A minibinder for an archaeal ferredoxin, change by change

The target is a ferredoxin from Candidatus Aenigmatarchaeota archaeon, shown here as a sequence that may be one domain of it: MSQNINEKYEHDRAARKTFKLRIIYNKKGCIAAGHCVLSDPYDFTLDEEFKADLKESKEGEGAQKGVFFKDIETTEPHLVMNAARTCTPKVIAVMDLETGKRIA

The binder is a 79-residue minibinder, and the starting design reads: NFSSSSKERVVRAKIERYIDLIIEVFKKKGGKIDEDKLIKHVSRFAKSLAKHYGYDDEEIIERFVRAALRILKAKLKAQ

Ferredoxins are small iron-sulfur proteins that carry electrons. The structures and the binding outcomes described here are all computed, none measured; they are plausible, but they remain predictions.

The site on the target is a mostly greasy patch with a few polar edges. Ile31, Ala32, Ala33 and Gly34 form a loop leading into a helical stretch with His35, Val37 and Leu38. Beside it lie Leu46, Asp47 and Phe50 in strands, with the acidic pair Glu48 and Glu49 in the loop between. Thr86 sits on another helix. The starting binder covers this patch with two helices. From helix 1, Arg17, Tyr18 and Leu21 reach the Gly34 to Leu38 stretch, Leu21 also meets Leu46, and Ile22, Val25 and Phe26 lie against Phe50, while Lys29 sits by Glu48. From helix 2, Lys37 and His41 meet Phe50, Phe45 and Leu49 meet His35, and His52 meets Thr86. Lys37 also hydrogen-bonds to the backbone of Glu48.

Step 1. The changes are Y18H/H41V, one on each helix. In the starting design, the binder's Tyr18 rests on the target's Gly34 and His41 rests on Phe50. The variant scores below the current lead, which stays as it is. The model does not settle on a reliable placement for the variant, so there are no new contacts to read. Both changes shrink a ring-bearing side chain, and lost contact area may be part of the cost, though the pair cannot be split.

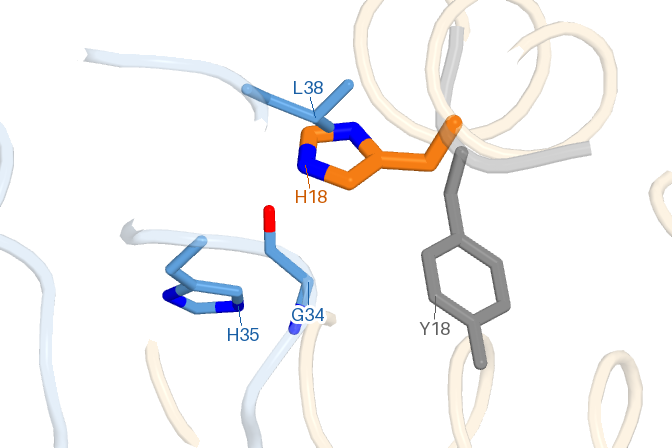
Y18H laid onto the earlier design's pose, with the old side chain in gray, the new one in orange and the target's Gly34, His35 and Leu38 in blue. Throughout, dashed lines are the polar contacts of just the one model drawn; a bond that most other predictions lack is treated as absent in the text.

Step 2. Here the changes are Y18T/V25L, both on helix 1. Tyr18 again starts on Gly34, while Val25 packs against Leu46 and Phe50 of the target. This pair also scores below the current lead and is set aside. Once more the variant has no dependable modelled pose. Threonine is much smaller than tyrosine and gives up the aromatic ring, which may hurt, but leucine at 25 could equally be responsible.

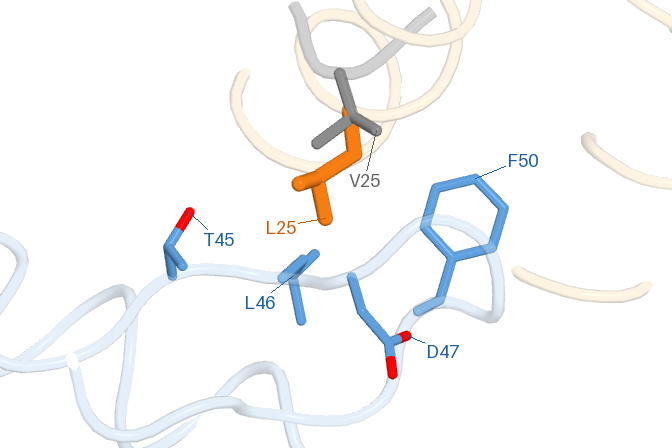
V25L laid onto the earlier design's pose, near the target's Thr45, Leu46, Asp47 and Phe50.

Step 3. L21I/F45Q touches both helices. Leu21 contacts Val37, Leu38 and Leu46 on the target; Phe45, on helix 2, covers Gly34 and His35. The result is level with the current lead, so the lead does not change. Ile21 keeps Val37 and Leu46 but lets go of Leu38, which Tyr18 and Leu49 now contact instead. Gln45 trades its predecessor's aromatic packing for a hydrogen bond to the backbone of Gly34. That polar contact may offset the lost greasy surface.

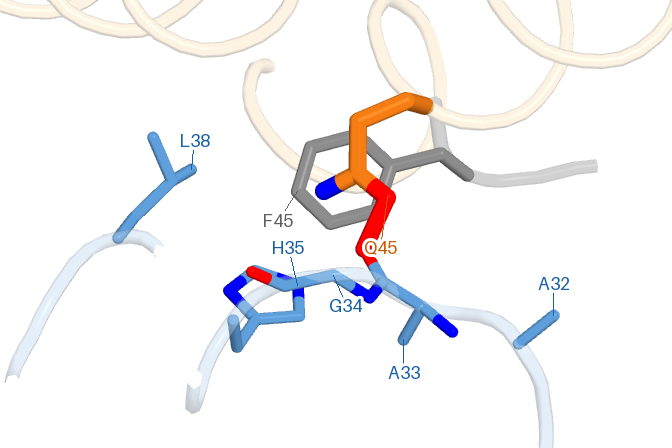
F45Q near the target's Ala32, Ala33, Gly34, His35 and Leu38.

Step 4. V25K/H41F alters two residues that both face Phe50 in the current lead; Val25 also meets Leu46. The variant scores below the lead and is not kept. No trustworthy pose emerges, so its contacts stay unknown. A charged lysine is a poor match for the greasy pair of Leu46 and Phe50, a likely but unproven reason, since phenylalanine at 41 arrives at the same time.

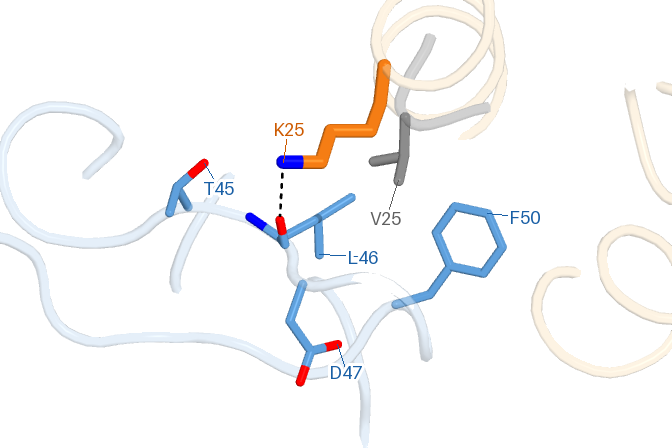
V25K near the target's Thr45, Leu46, Asp47 and Phe50.

Step 5. K40Y/F45L places both changes on helix 2. Lys40 has no steady contact with the target, whereas Phe45 lies on Gly34 and His35. This variant scores far above the current lead and replaces it. Tyr40 still makes no steady contact. Leu45 moves its packing to Leu38, where Tyr18 joins it; Lys29 forms a salt bridge with Glu48, and Ile33, in the loop between the helices, reaches Phe50. In return, Leu21 lets go of Leu38 and Phe26 of Phe50. Leucine's compact, greasy side chain may suit Leu38 well, but the gain belongs to the pair.

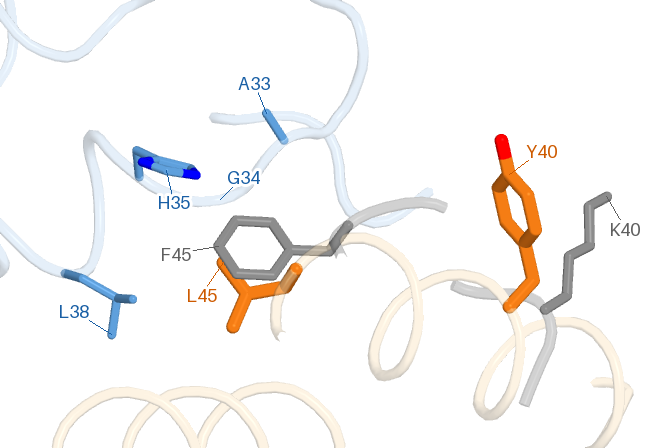
F45L and K40Y, with the target's Ala33, Gly34, His35 and Leu38.

Step 6. I22V/F26W returns to helix 1. Ile22 packs on Leu46 and Phe50, while Phe26 now has no steady contact with the target. The pair scores above the current lead and becomes the new one. Val22 keeps Phe50 and gives up Leu46; Trp26 remains without a steady target contact. The contacts alone do not explain the improvement.

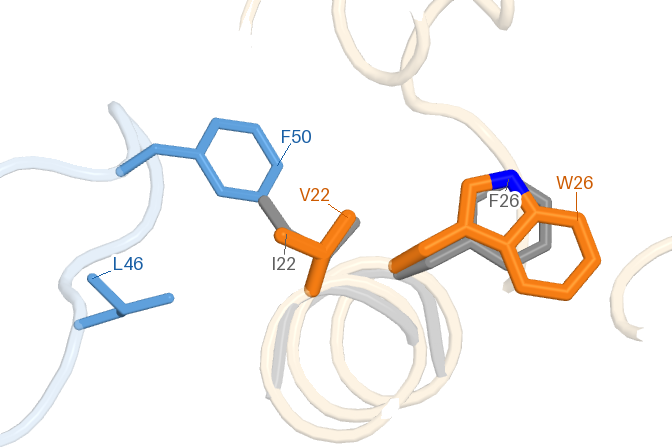
I22V and F26W, with the target's Leu46 and Phe50.

Step 7. In Y18L/V25L, two helix 1 residues both become leucine. Tyr18 now spans Gly34, Leu38 and Leu46, and Val25 packs on Glu48 and Phe50. The outcome is far below the current lead, which stands. Leu18 holds only Leu38, Leu25 touches Asp47 and Phe50, and Leu45 loses its packing on Leu38, although His52 gains contact with His35. Swapping the large tyrosine for a smaller side chain probably uncovers part of the patch, but the effect of Leu25 is not separated from it.

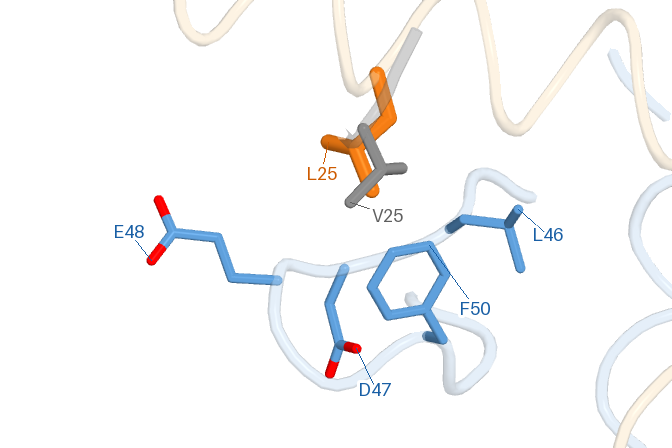
V25L near the target's Leu46, Asp47, Glu48 and Phe50.

Step 8. V22A/S48M pairs a trimmed side chain on helix 1 with a longer, greasier one on helix 2. Val22 packs on Phe50, and Ser48 hydrogen-bonds to His35 of the target. The variant scores far below the current lead and is dropped. Ala22 still touches Phe50, and Met48 packs on Ala33 in place of the hydrogen bond. Arg44 gains a hydrogen bond to the backbone of Ala32, while Leu45 loses Leu38. Losing a polar partner for His35 may weigh heavily here, with the smaller Ala22 as a second suspect.

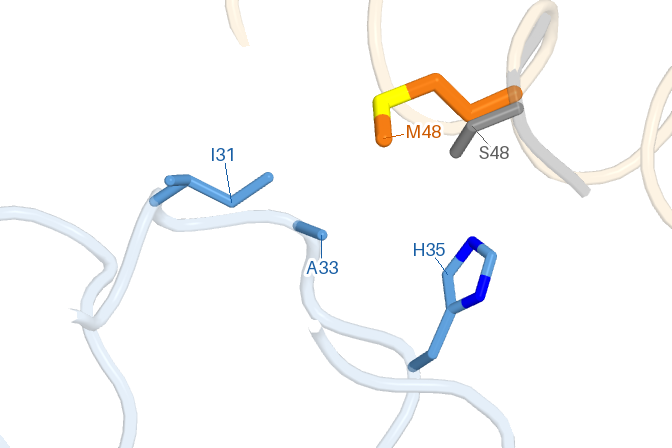
S48M near the target's Ile31, Ala33 and His35.

Step 9. L21M/D34A combines a helix 1 residue that packs on Val37 with a loop residue, Asp34, that has no steady target contact. This pair scores above the current lead and takes its place. Met21 still packs on Val37, and Ala34 still touches nothing steadily. With the listed contacts unchanged, they offer no explanation for the gain.

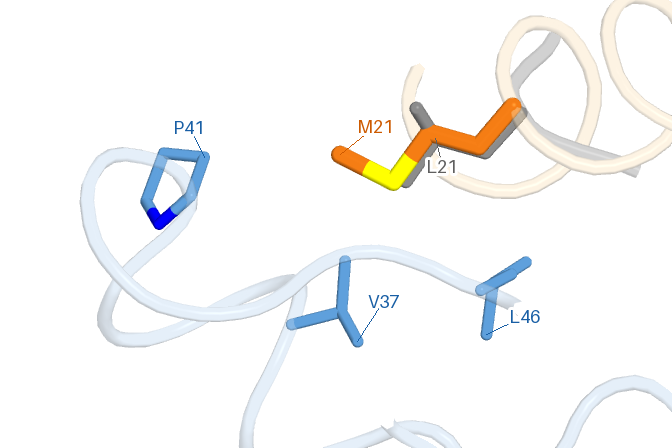
L21M near the target's Val37, Pro41 and Leu46.

Step 10. H41R/H52M changes two histidines on helix 2. His41 packs on Phe50, and His52 only grazes His35 and Thr86. The score is level with the current lead, and the lead is retained. Arg41 stays on Phe50, and Met52 packs more firmly on both His35 and Thr86, but Tyr18 loses Leu46 and Leu49 loses Leu38. The gains and losses may simply cancel.

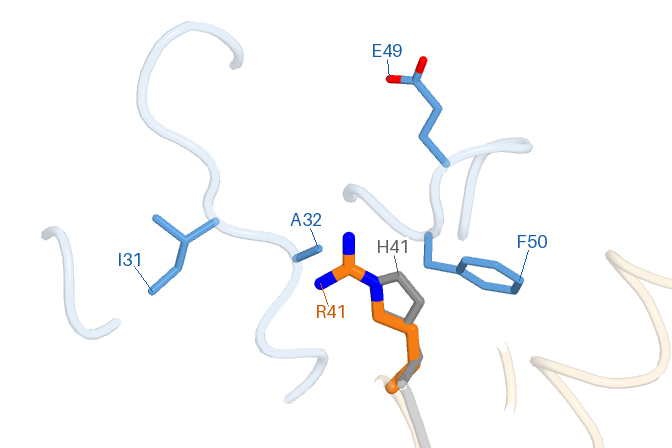
H41R near the target's Ile31, Ala32, Glu49 and Phe50.

Step 11. K14L/H41R brings back arginine at 41, now with a change near the start of helix 1. Lys14 makes only slight contact with Leu38, and His41 packs on Phe50. This combination scores below the current lead, which is unchanged. Leu14 touches Leu38 as lightly as lysine did, and Arg41 still packs on Phe50. Nothing in the contacts accounts for the drop.

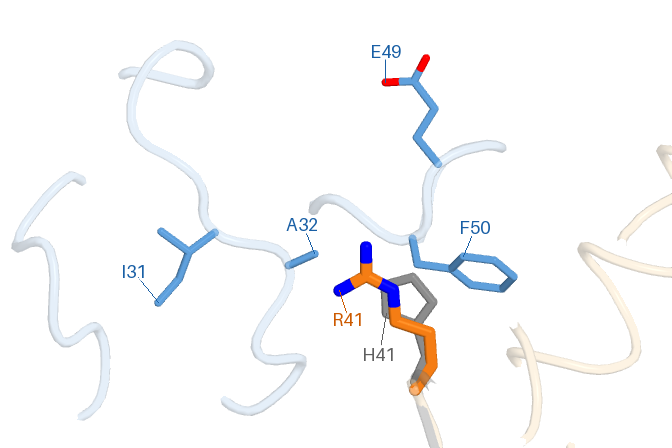
H41R, this time made alongside K14L, near the target's Ile31, Ala32, Glu49 and Phe50.

Step 12. V10E/K14L keeps the leucine at 14 and adds a charge earlier on helix 1. Val10 has no steady target contact, and Lys14 has its slight one with Leu38. The variant comes out level with the current lead and does not replace it. Glu10 makes no steady contact, and Leu14 still only skims Leu38. Both positions lie at the fringe of the interface, which fits the small effect.

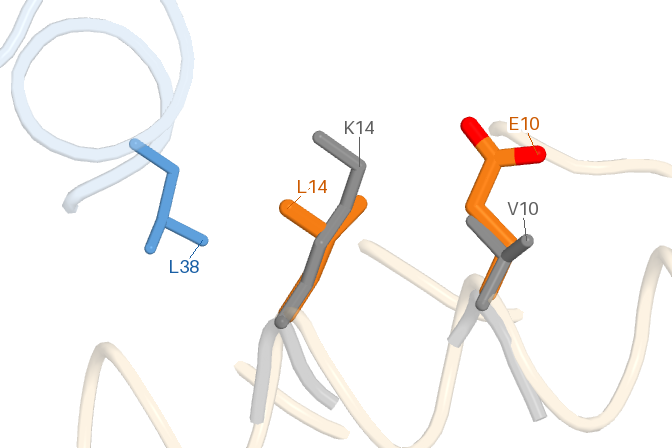
K14L and V10E, with the target's Leu38.

Step 13. R44W/L49I changes two contact residues on helix 2. Arg44 hydrogen-bonds to the backbone of Ile31, and Leu49 packs on Leu38. The pair scores below the current lead, so the lead holds. Trp44 packs on Ala32 without the hydrogen bond, while Ile49 keeps Leu38. Tyr18 and Leu45 now contact Gly34, Leu45 leaves Leu38, and Lys37 gains a salt bridge with Glu49. The missing hydrogen bond is a plausible cost that the new contacts do not repay.

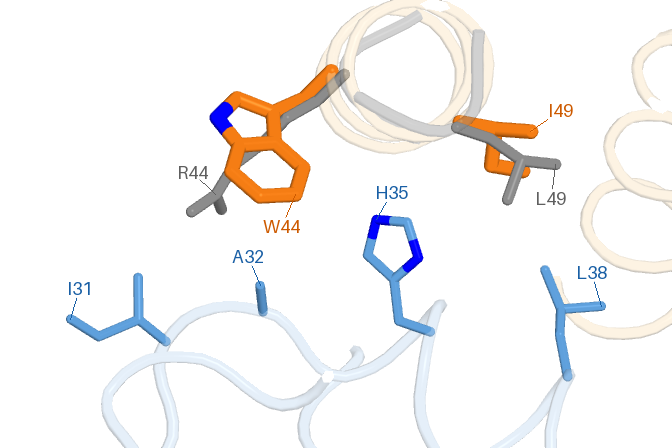
L49I and R44W, with the target's Ile31, Ala32, His35 and Leu38.

Step 14. H41Q/S48L again works on helix 2, where His41 packs on Phe50 and Ser48 hydrogen-bonds to His35. The variant scores far below the current lead and goes no further. Gln41 still packs on Phe50. Leu48 packs on Ala32 but cannot hydrogen-bond through its side chain, a likely part of the loss. Tyr18 gains Gly34, while Leu45 and Leu49 both come away from Leu38.

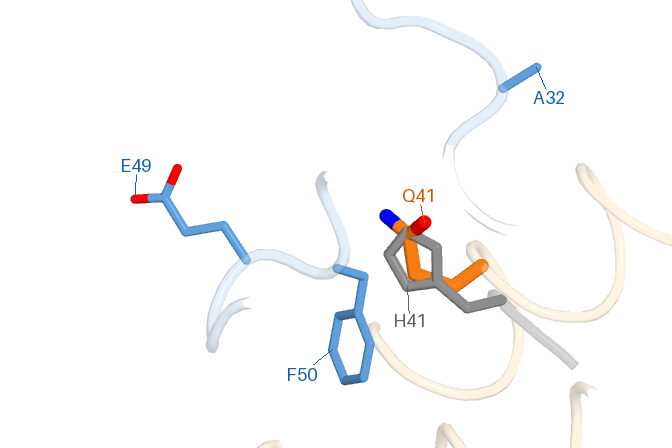
H41Q near the target's Ala32, Glu49 and Phe50.

Step 15. R44S/S48P alters both of helix 2's polar contacts: Arg44 with the backbone of Ile31, and Ser48 with His35. The result falls far below the current lead, which remains. Ser44 reaches nothing steadily, and Pro48 just brushes His35. Tyr18 and Leu45 gain Gly34, and Leu45 also gains His35, but Val25 loses Leu46 and Leu49 loses Leu38. Two hydrogen bonds disappear together, probably too much for the added packing to cover.

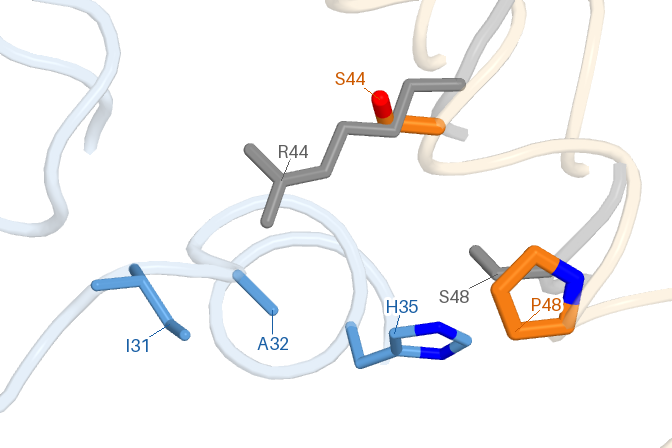
S48P and R44S, with the target's Ile31, Ala32 and His35.

Step 16. H41F/S48A swaps His41, which packs on Phe50, for another aromatic residue, and trims Ser48, which hydrogen-bonds to His35. It scores far below the current lead and is not adopted. Phe41 still packs on Phe50, Ala48 has no steady contact, Tyr18 gains Gly34 and Leu49 loses Leu38. Alanine is close to serine in size but lacks its hydroxyl, so the lost polar contact is a reasonable suspect, with Phe41 not excluded.

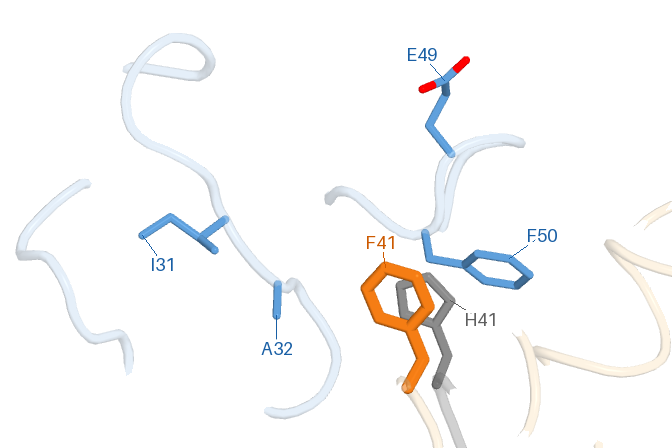
H41F near the target's Ile31, Ala32, Glu49 and Phe50.

The overall best is therefore the lead from step 9, which carries L21M/I22V/F26W/D34A/K40Y/F45L and is predicted to bind far better than the start: NFSSSSKERVVRAKIERYIDMVIEVWKKKGGKIAEDKLIYHVSRLAKSLAKHYGYDDEEIIERFVRAALRILKAKLKAQ

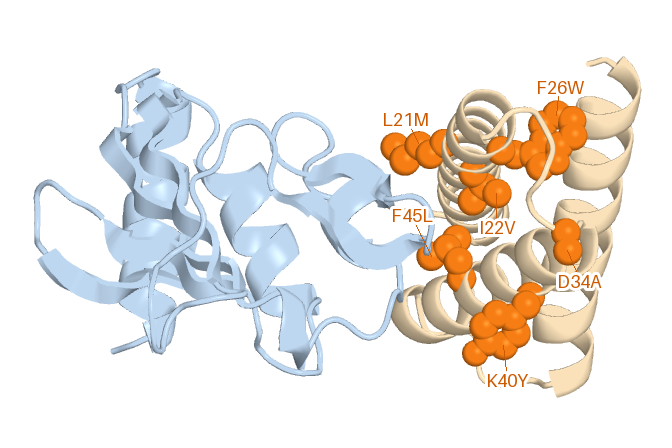
The whole final complex, with the target in pale blue, the binder in pale orange and the side chains that differ from the start as orange spheres.

What this target wants, as far as the predictions favor anything, is a greasy two-helix surface pinned by a few polar contacts. On helix 1, position 18 favors tyrosine, which lies on Leu38 and Leu46 in the final model; histidine, threonine and leucine all appear in pairs that score lower. Position 21 needs a greasy side chain for Val37, and methionine is part of a gain. Valine at 22 and 25 suits Phe50, while the pairs that bring alanine to 22, or leucine or lysine to 25, all lose ground. Lys29 faces Glu48 with the opposite charge, a sensible match that no step tests.

On helix 2, leucine at 45 packs on Leu38 and belongs to the largest gain, though it arrives with Tyr40. Leu49 supports the same spot. Arg44 is best kept for its hydrogen bond to the backbone of Ile31, since both pairs that remove it score lower. Ser48 shows the most consistent pattern: methionine, leucine, proline and alanine each cost the hydrogen bond to His35, and every pair containing one falls far below the lead. Position 41 needs to cover Phe50, but its best side chain is unsettled, since arginine comes out level in one pair and lower in another.

The predictions therefore advise against giving up the polar contacts at 44 and 48 for extra greasy packing, shrinking Tyr18, or placing a charge at 25 against Leu46 and Phe50. Because every step changes two residues at once, these are leanings for each position rather than isolated effects.